Interviewer: The target is the putative N-acetyltransferase YuaI: MALLAVSYFSLVSYKTLAIMQIAHAAPEDARAVAEIHVDAWRSAYSRILPADYLASLSIGKREEMWKNIIEAGQTELLLAKDGGTVLGWVSFGACRDKDAPPSQAELWAIYVAPNNWFKGVGRQLWLRARELLSQQGYSTCSLWVFAENEPAIRFYKANGFEADTLPPEEFELGGRQLQELRYVCRIDTQSSELLDL

The starting binder is a nanobody: EVQLVESGGGVVQPGGSLRLSCAASGNTLSKRPMYWYRQAAGIERELIASIRSAGSTRYVDSVKGRFTISRDNSENTMYLQMNSLRAEDTGLYYCTAPDPEFGPPTFIEAGYWGQGTLVTVSS

A model of the two together, with the target as the first chain:
């Protein structure tokens, strides 16, 4: 599930952080990644998931998971940083849906710390991920988003994603029956990267 | 919390059949994608079959036409029917289900895993 914690209002912030850097995560970044993961969930899903479920989320479980993923090296994980402070992150790689062509990538998650929303961090993370995916030879990118997460859906649509015709994936989380929808975008226009340096 | 328990493994001759089960307990897994993996000795786990929440199925080429994945939501159980077994099918078979708390349906790195059931195909 590609969960966007950047709200709808990130579209109105065209100012990039002057000193923001985007870099691959190292295992020592796992704590910061996990803290943002939990904080973004609690803020972005407060109207979707029960409060007691969100309060029960474990930073430690996520820290262990992200450390292992980073060490294994099978998933790309990029951080947006301002100095030593992690502002947000994005994870992506080859698409794992069985109907996907080999040239399809997948965005698995994108989260921005809630106190850094509306500053263009999410867009900058996506643009960098898209650039890397294009350089790796992918032509499309898919993601899954909670059907009720309208701010994330608007963000993805603004970045060229369109709803797929697949049926929703259904699941239970926090005692709620939820649906995820797949969105897909094209990313293979290398001439656009050359035109506007 | 979800617990997955595989069963149905055993020793079988080439050409034989086995039916594996993956029983879920705890939270229901109905309407989720679920996966079968296998691991031969000295090799990393490989995906062999998947079933989506809507029921569509996929297989890797090496098992296509021989293996069938299915699900019984009333029993909270997934199955793998394995026919025309070959020596190269020997291995430890795992089921897994993605955990939506940690990622999308395809993010199995943080999914629930069973302990595996051993299948041995020997003449």
């Amino acid at each position: 599930m590609a969960l966007l914690a950047v709200s709808y209002f990130s579209l109105v912030s065209y100012k990039t952080l002057a000193i923001m850097q985007i870099a691959h995560a190292a295992p020592e970044d796992a704590r910061a990644v996990a803290e943002i993961h939990v904080d973004a969930w609690r803020s972005a899903y407060s109207r979707i998931l029960p409060a007691d479920y969100l309060a029960s989320l474990s930073i430690g479980k996520r820290e262990e998971m992200w450390k292992n993923i980073i060490e294994a090296g099978q998933t790309e994980l990029l951080l947006a940083k301002d100095g030593g402070t992690v502002l947000g992150w994005v994870s992506f790689g080859a698409c794992r849906d069985k109907d996907a062509p080999p040239s399809q990538a997948e965005l698995w998650a994108i989260y921005v710390a809630p106190n850094n929303w509306f500053k263009g961090v999410g867009r900058q993370l996506w643009l960098r991920a898209r650039e890397l995916l294009s350089q790796q030879g992918y032509s499309t990118c898919s993601l899954w988003v909670f059907a009720e997460n309208e701010p994330a859906i608007r963000f993805y649509k603004a970045n060229g994603f369109e709803a797929d015709t697949l049926p929703p994936e259904e699941f239970e989380l926090g005692g709620r029956q939820l649906q995820e929808l797949r969105y897909v975008c094209r990313i293979d226009t290398q001439s656009s990267e050359l035109l506007d340096l | 919390e979800v617990q997955l328990v595989e069963s149905g493994g055993g020793v079988v001759q080439p050409g034989g059949s086995l039916r594996l089960s993956c029983a879920a307990s705890g939270n229901t897994l109905s309407k989720r994608p679920m996966y079968w993996y296998r691991q031969a000795a000295g090799i990393e786990r490989e995906l062999i079959a998947s079933i989506r929440s809507a029921g569509s199925t996929r297989y890797v080429d090496s098992v296509k036409g021989r293996f069938t994945i299915s699900r019984d939501n009333s029993e909270n159980t997934m199955y793998l029917q394995m026919n025309s077994l070959r020596a190269e099918d020997t291995g430890l078979y795992y089921c897994t289900a993605p955990d939506p708390e940690f990622g999308p349906p395809t993010f199995i790195e943080a999914g629930y895993w069973g302990q595996g059931t051993l299948v041995t195909v020997s003449s």

Where do they meet?

Designer: All structures and binding effects here are computational predictions, with no experimental measurement behind them. Numbering runs sequentially along each chain, without an antibody scheme. The binder's CDR3 loop lies against a largely hydrophobic target surface that includes M65, W108, W144 and F171. CDR1 and CDR2 meet the strand around target E169, and CDR2 also faces the target's charged D97, K98, D99 loop. Each mutant is made from, and compared with, the best design so far, called the reference.

Interviewer: What happens with K31→E and A110→D?

Designer: K31 in CDR1 grazes target E170 and F171, while A110 in CDR3 rests on target M65. The pair is predicted to be very damaging, and no reliable binding pose emerges. One new carboxylate may repel the acidic strand and the other may suit methionine poorly, but their effects cannot be separated.

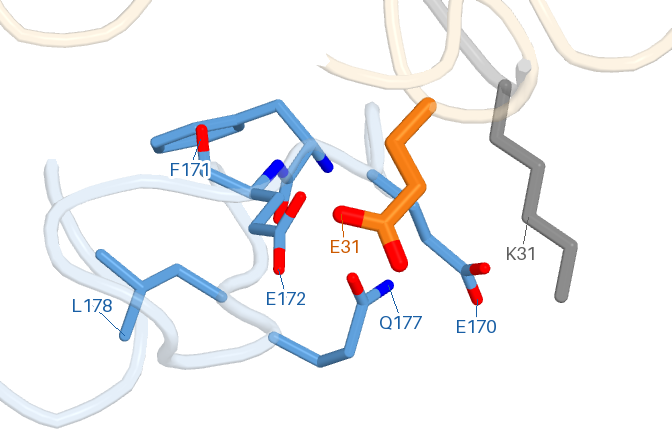
K31→E near target E170, F171 and E172, with the old side chain gray, the new one orange and target residues blue. The close-ups each come from a single predicted structure, whose polar contacts are dashed; some don't hold up in repeat predictions, and the text doesn't count them.

Interviewer: And R52→Y?

Designer: R52 in CDR2 forms a salt bridge with target E169. Tyrosine is predicted to be tolerated, without a clear gain, so the reference keeps arginine. Y52 only brushes target K98 and E169, suggesting that the bridge is dispensable in this setting.

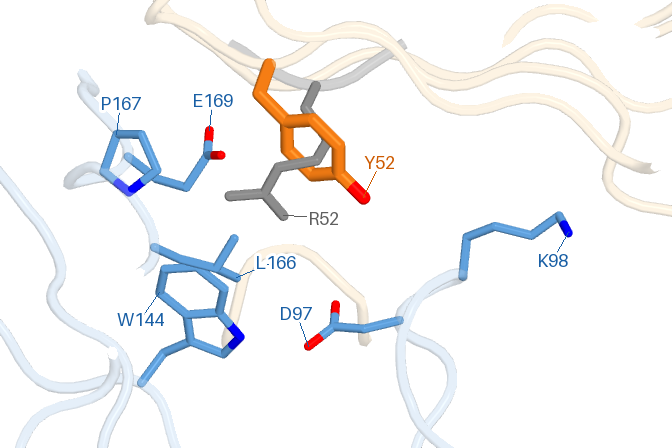
R52→Y beside target D97, K98 and E169.

Interviewer: How about P104→V with T106→S?

Designer: In CDR3, P104 lies against target W108 and W144, and T106 hydrogen-bonds to target R96 and E106. Together the changes are predicted to destabilize the complex greatly. The binder has no dependable placement, perhaps because the loop needs proline's rigidity, threonine's methyl group, or both.

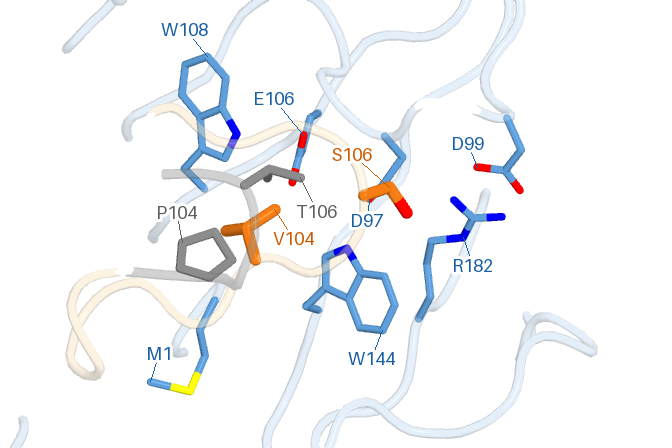
P104→V and T106→S with target E106, W108 and W144.

Interviewer: What does Y35→W do?

Designer: Y35, at the end of CDR1, has no consistent contact with the target. Tryptophan is predicted to be severely damaging, leaving the pose uncertain. Interface contacts do not explain this, though a larger ring might disturb the binder's own packing.

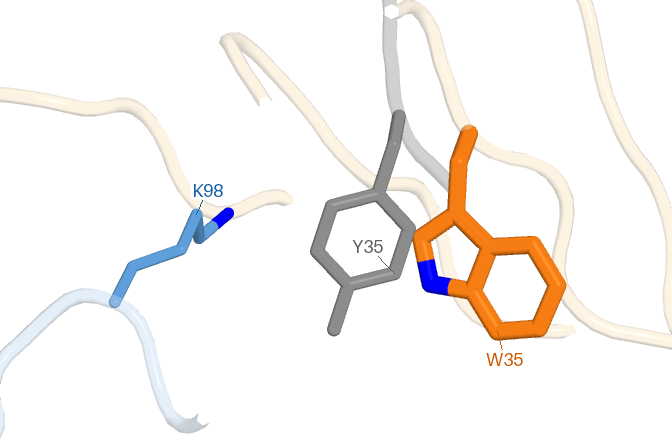
Y35→W with target K98.

Interviewer: And S53→R?

Designer: S53 in CDR2 hydrogen-bonds to target E169 through both backbone and side chain. Arginine is predicted to destabilize the complex, and no convincing pose is found. Although its charge complements the acidic strand, it is probably too long to take serine's place.

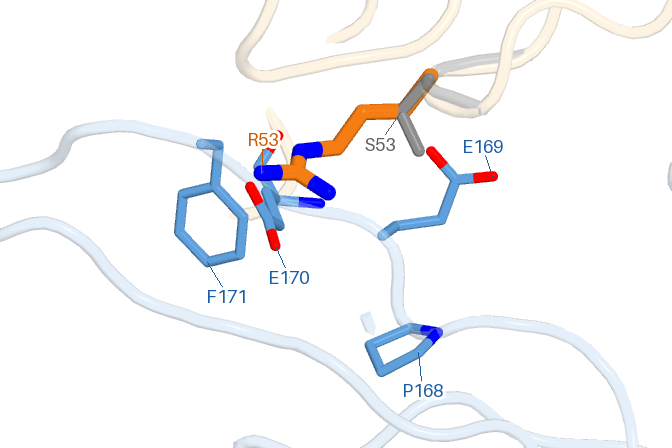
S53→R beside target P168, E169 and E170.

Interviewer: What about R58→Y?

Designer: R58 in CDR2 lies against target K98 and D99. This change is predicted to stabilize the complex strongly, and the mutant becomes the reference. Y58 rests on target K98, while binder R52 gains a salt bridge to target D99 and contact with target L166, although some CDR3 contacts lapse. The ring probably accommodates the lysine's carbon chain without arginine's repelling positive charge.

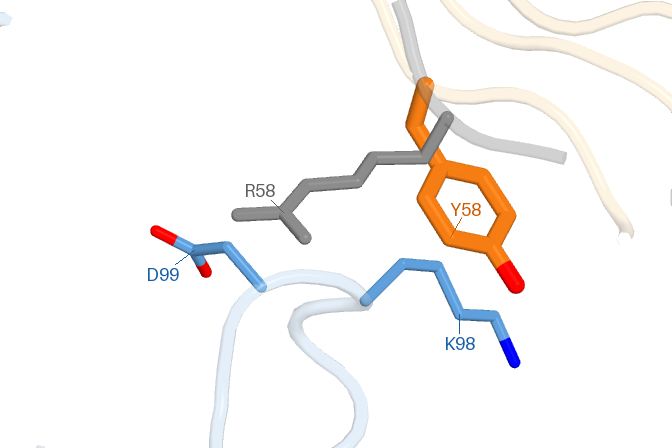
R58→Y with target K98 and D99.

Interviewer: How do R32→S and F102→M fare?

Designer: R32 in CDR1 touches target F171 and hydrogen-bonds to the backbone of target E172. F102 in CDR3 meets target K61, R62 and M65. The pair is predicted to be advantageous, and both changes are carried forward. S32 makes little contact, M102 keeps the same partners, binder N27 now bonds to the target E172 backbone, and binder D99 forms a salt bridge with target K61. Flexible methionine may fit the helix better, but either change could be responsible.

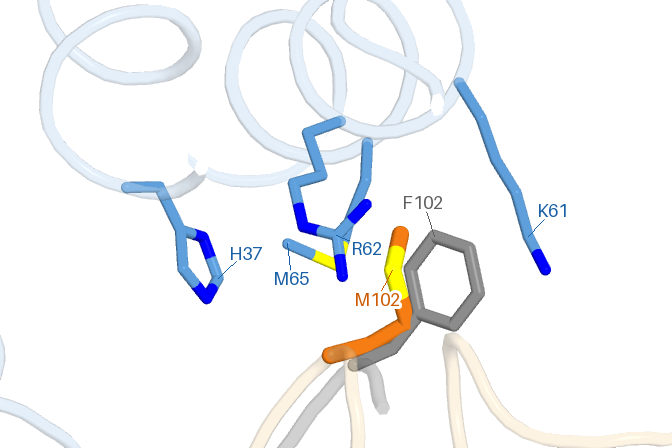
F102→M among target K61, R62 and M65.

Interviewer: And A110→L?

Designer: A110 contacts target M65. Leucine is predicted to leave stability about unchanged, so alanine stays. L110 reaches target I69 as well, but other contacts disappear, including the salt bridge to target K61. The gains and losses may cancel.

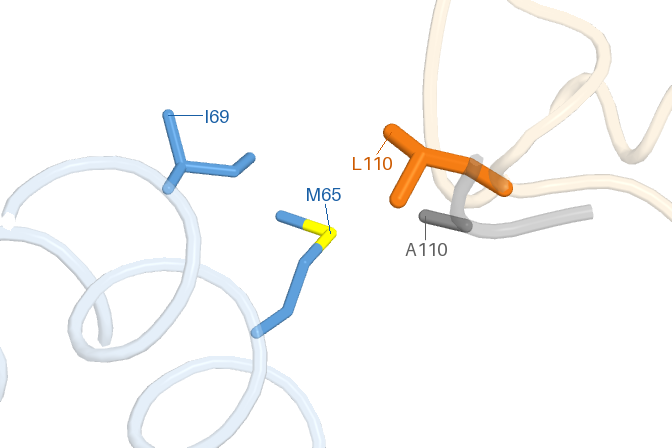
A110→L beside target M65 and I69.

Interviewer: What happens with S53→D?

Designer: In this reference, S53 hydrogen-bonds to target E169 and the backbone of target E170. Aspartate is predicted to be highly damaging. The binder shifts, D53 has no lasting contact, and CDR1 loses its hydrogen bonds to target E172. Repulsion from the strand's glutamates is a likely cause.

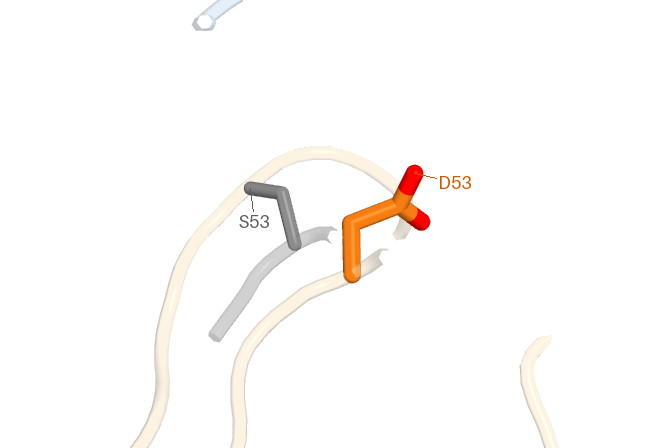
S53→D, with the reference binder overlaid on the mutant.

Interviewer: And M102→Q?

Designer: M102 lies along target K61, R62 and M65. Glutamine is predicted to destabilize the complex sharply, with no trustworthy pose. It is close to methionine in size but polar. Since phenylalanine also fits here, the position appears to need a hydrophobic side chain.

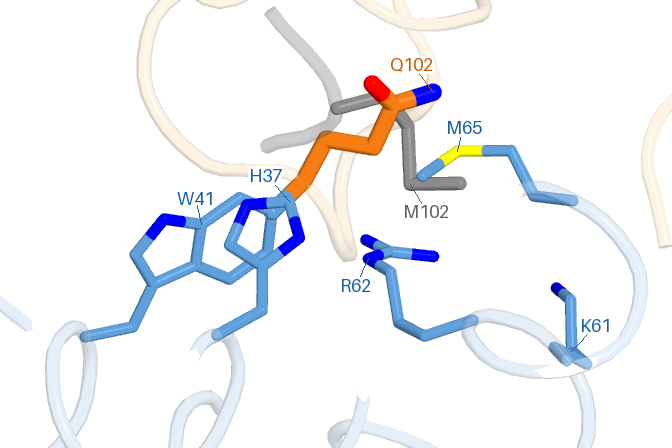
M102→Q with target K61, R62 and M65.

Interviewer: What about R52→T with E101→A?

Designer: R52 now makes salt bridges to target D97, D99 and E169. E101 in CDR3 pairs with target R62, hydrogen-bonds to target Y53, and touches target W41 and L57. This mutant is predicted to be very damaging and cannot be placed reliably. Losing charge pairs in two loops may explain it, though neither change is isolated.

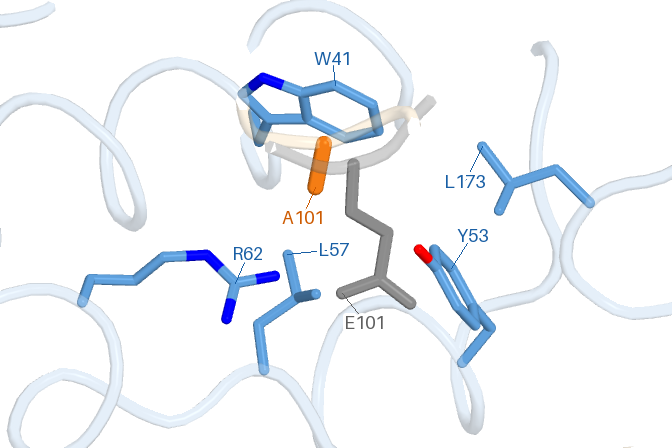
E101→A among target W41, Y53, L57 and R62.

Interviewer: How about P33→L with S50→R?

Designer: P33 in CDR1 touches target E169 and F171, whereas S50 in CDR2 has no regular partner on the target. The combination is predicted to stabilize the complex and becomes the reference. L33 stays against target E169, and R50 forms salt bridges with target D97 and D99. Better charge pairing with that loop is a plausible reason, although leucine may contribute.

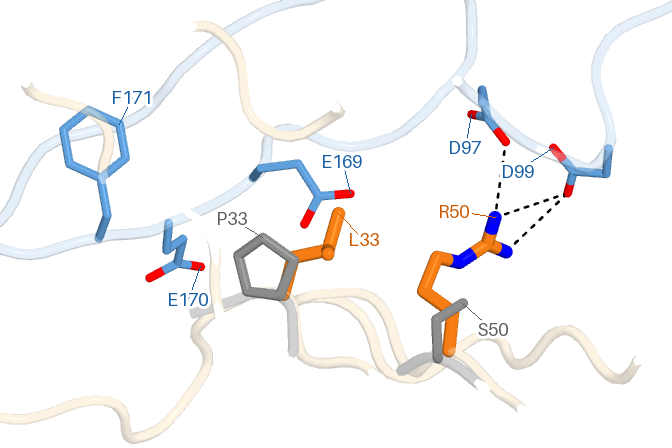
P33→L and S50→R with target D97, D99, E169 and F171.

Interviewer: And R52→Y with P104→Y?

Designer: R52 still bridges target D97, D99 and E169, and P104 sits against target W108 and W144. A large destabilization is predicted, with the pose unresolved. Both mutants that replace P104 fare badly, which casts suspicion on that change. However, R52 has gained partners since tyrosine was tolerated there, so it may now matter too.

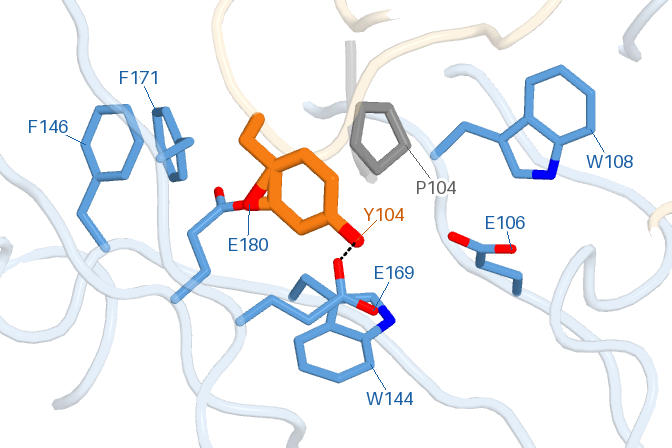
P104→Y among target W108, W144 and F146.

Interviewer: What does P105→Y do?

Designer: P105 in CDR3 contacts target W144, E169 and E180. The change is predicted to be strongly damaging. Y105 keeps those partners and adds a hydrogen bond to target W144, but binder E101 loses packing against target W41 and R62. A bulkier residue with a freer backbone may distort the loop at a cost that outweighs the local gain.

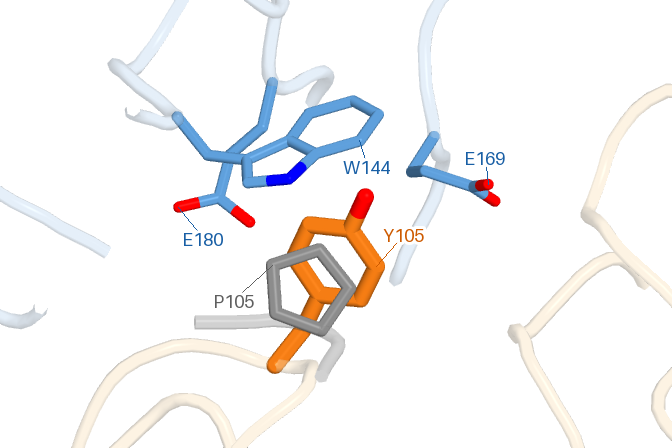
P105→Y beside target W144, E169 and E180.

Interviewer: How do S53→I and A110→V fare?

Designer: S53 hydrogen-bonds to target E169 and E170, while A110 now only skims target M65. The pair is predicted to destabilize the complex severely, and no clear pose results. Isoleucine is the likelier cause, since other replacements of S53 were damaging and position 110 accepted leucine, but valine is not tested alone.

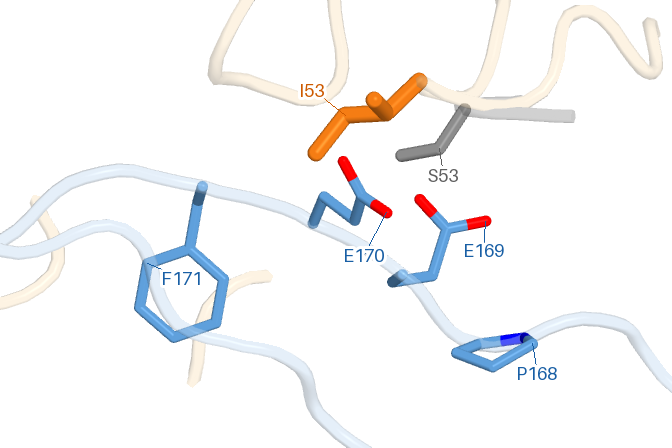
S53→I near target P168, E169 and E170.

Interviewer: And P100→L?

Designer: P100 in CDR3 rests on target F171 and L173. Leucine is predicted to be very damaging. Of those partners it keeps only F171, and binder P104 loses contact with target W144. Proline probably holds the loop in a shape that hydrophobicity alone cannot maintain.

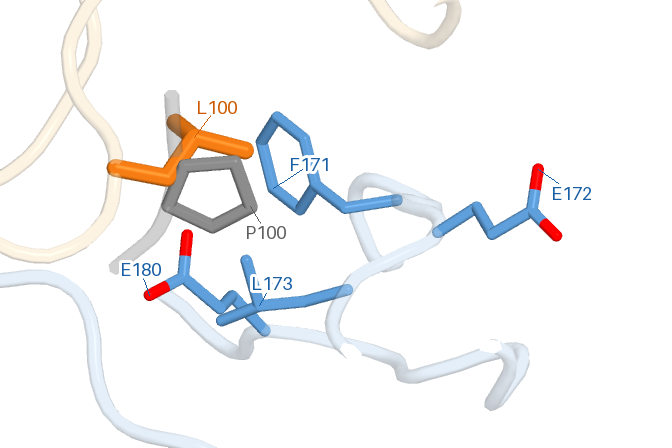
P100→L with target F171 and L173.

Interviewer: What about L33→N with F107→N?

Designer: L33 touches target E169, and F107 in CDR3 lies against target M65, I69 and R96. These changes are predicted to destabilize the complex greatly, leaving no credible pose. Small, polar asparagine probably cannot replace the ring's hydrophobic packing, though losing L33 may also count.

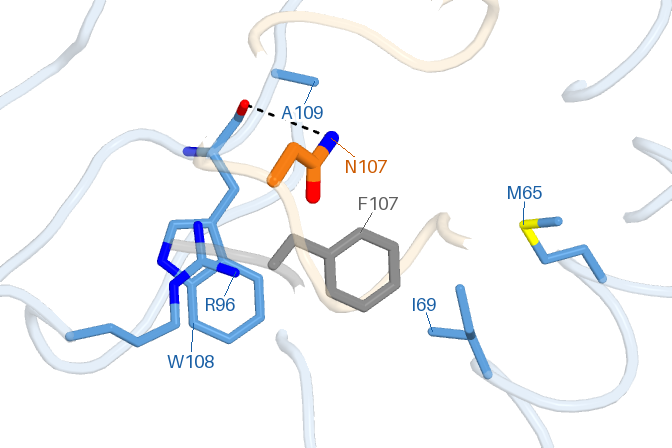
F107→N among target M65, I69 and R96.

Interviewer: Which design ranks highest overall?

Designer: The one carrying R32→S, P33→L, S50→R, R58→Y and F102→M, which is predicted to form a far more stable complex than the starting binder. Its sequence is: EVQLVESGGGVVQPGGSLRLSCAASGNTLSKSLMYWYRQAAGIERELIARIRSAGSTYYVDSVKGRFTISRDNSENTMYLQMNSLRAEDTGLYYCTAPDPEMGPPTFIEAGYWGQGTLVTVSS

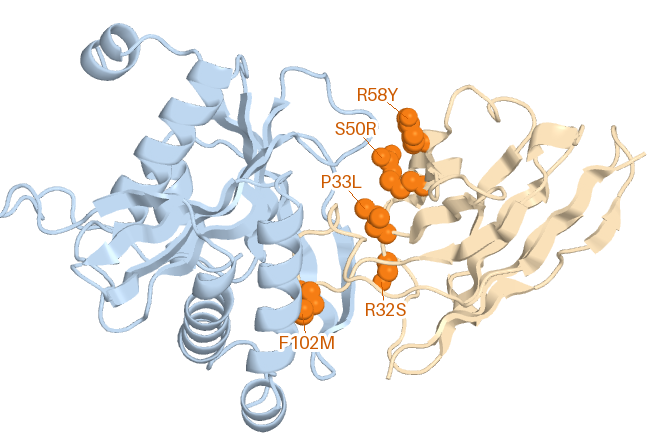
The whole complex, with the target pale blue, the binder pale orange and side chains that differ from the start as orange spheres.

Interviewer: So what does this target want from a binder?

Designer: The predictions favor a CDR3 that keeps its prolines: P100 against target F171 and L173, and P104 and P105 around target W144. They favor glutamate at binder position 101 for target R62 and Y53, T106 for a hydrogen bond to target E106, and hydrophobic side chains at binder positions 102 and 107 around target M65. The support for positions 101, 104, 106 and 107 comes from contacts and paired changes only.

In CDR2, the clearest predicted gain is tyrosine at 58, placing an uncharged ring against target K98. Arginines at binder positions 50 and 52 complement target D97 and D99, and a small serine at 53 supplies hydrogen bonds to the strand at target E169.

The predictions argue against bulk or negative charge at binder position 53, polar replacements on the hydrophobic contacts, tryptophan at 35, and exchanging the CDR3 prolines for larger residues, even when the replacement adds a contact of its own.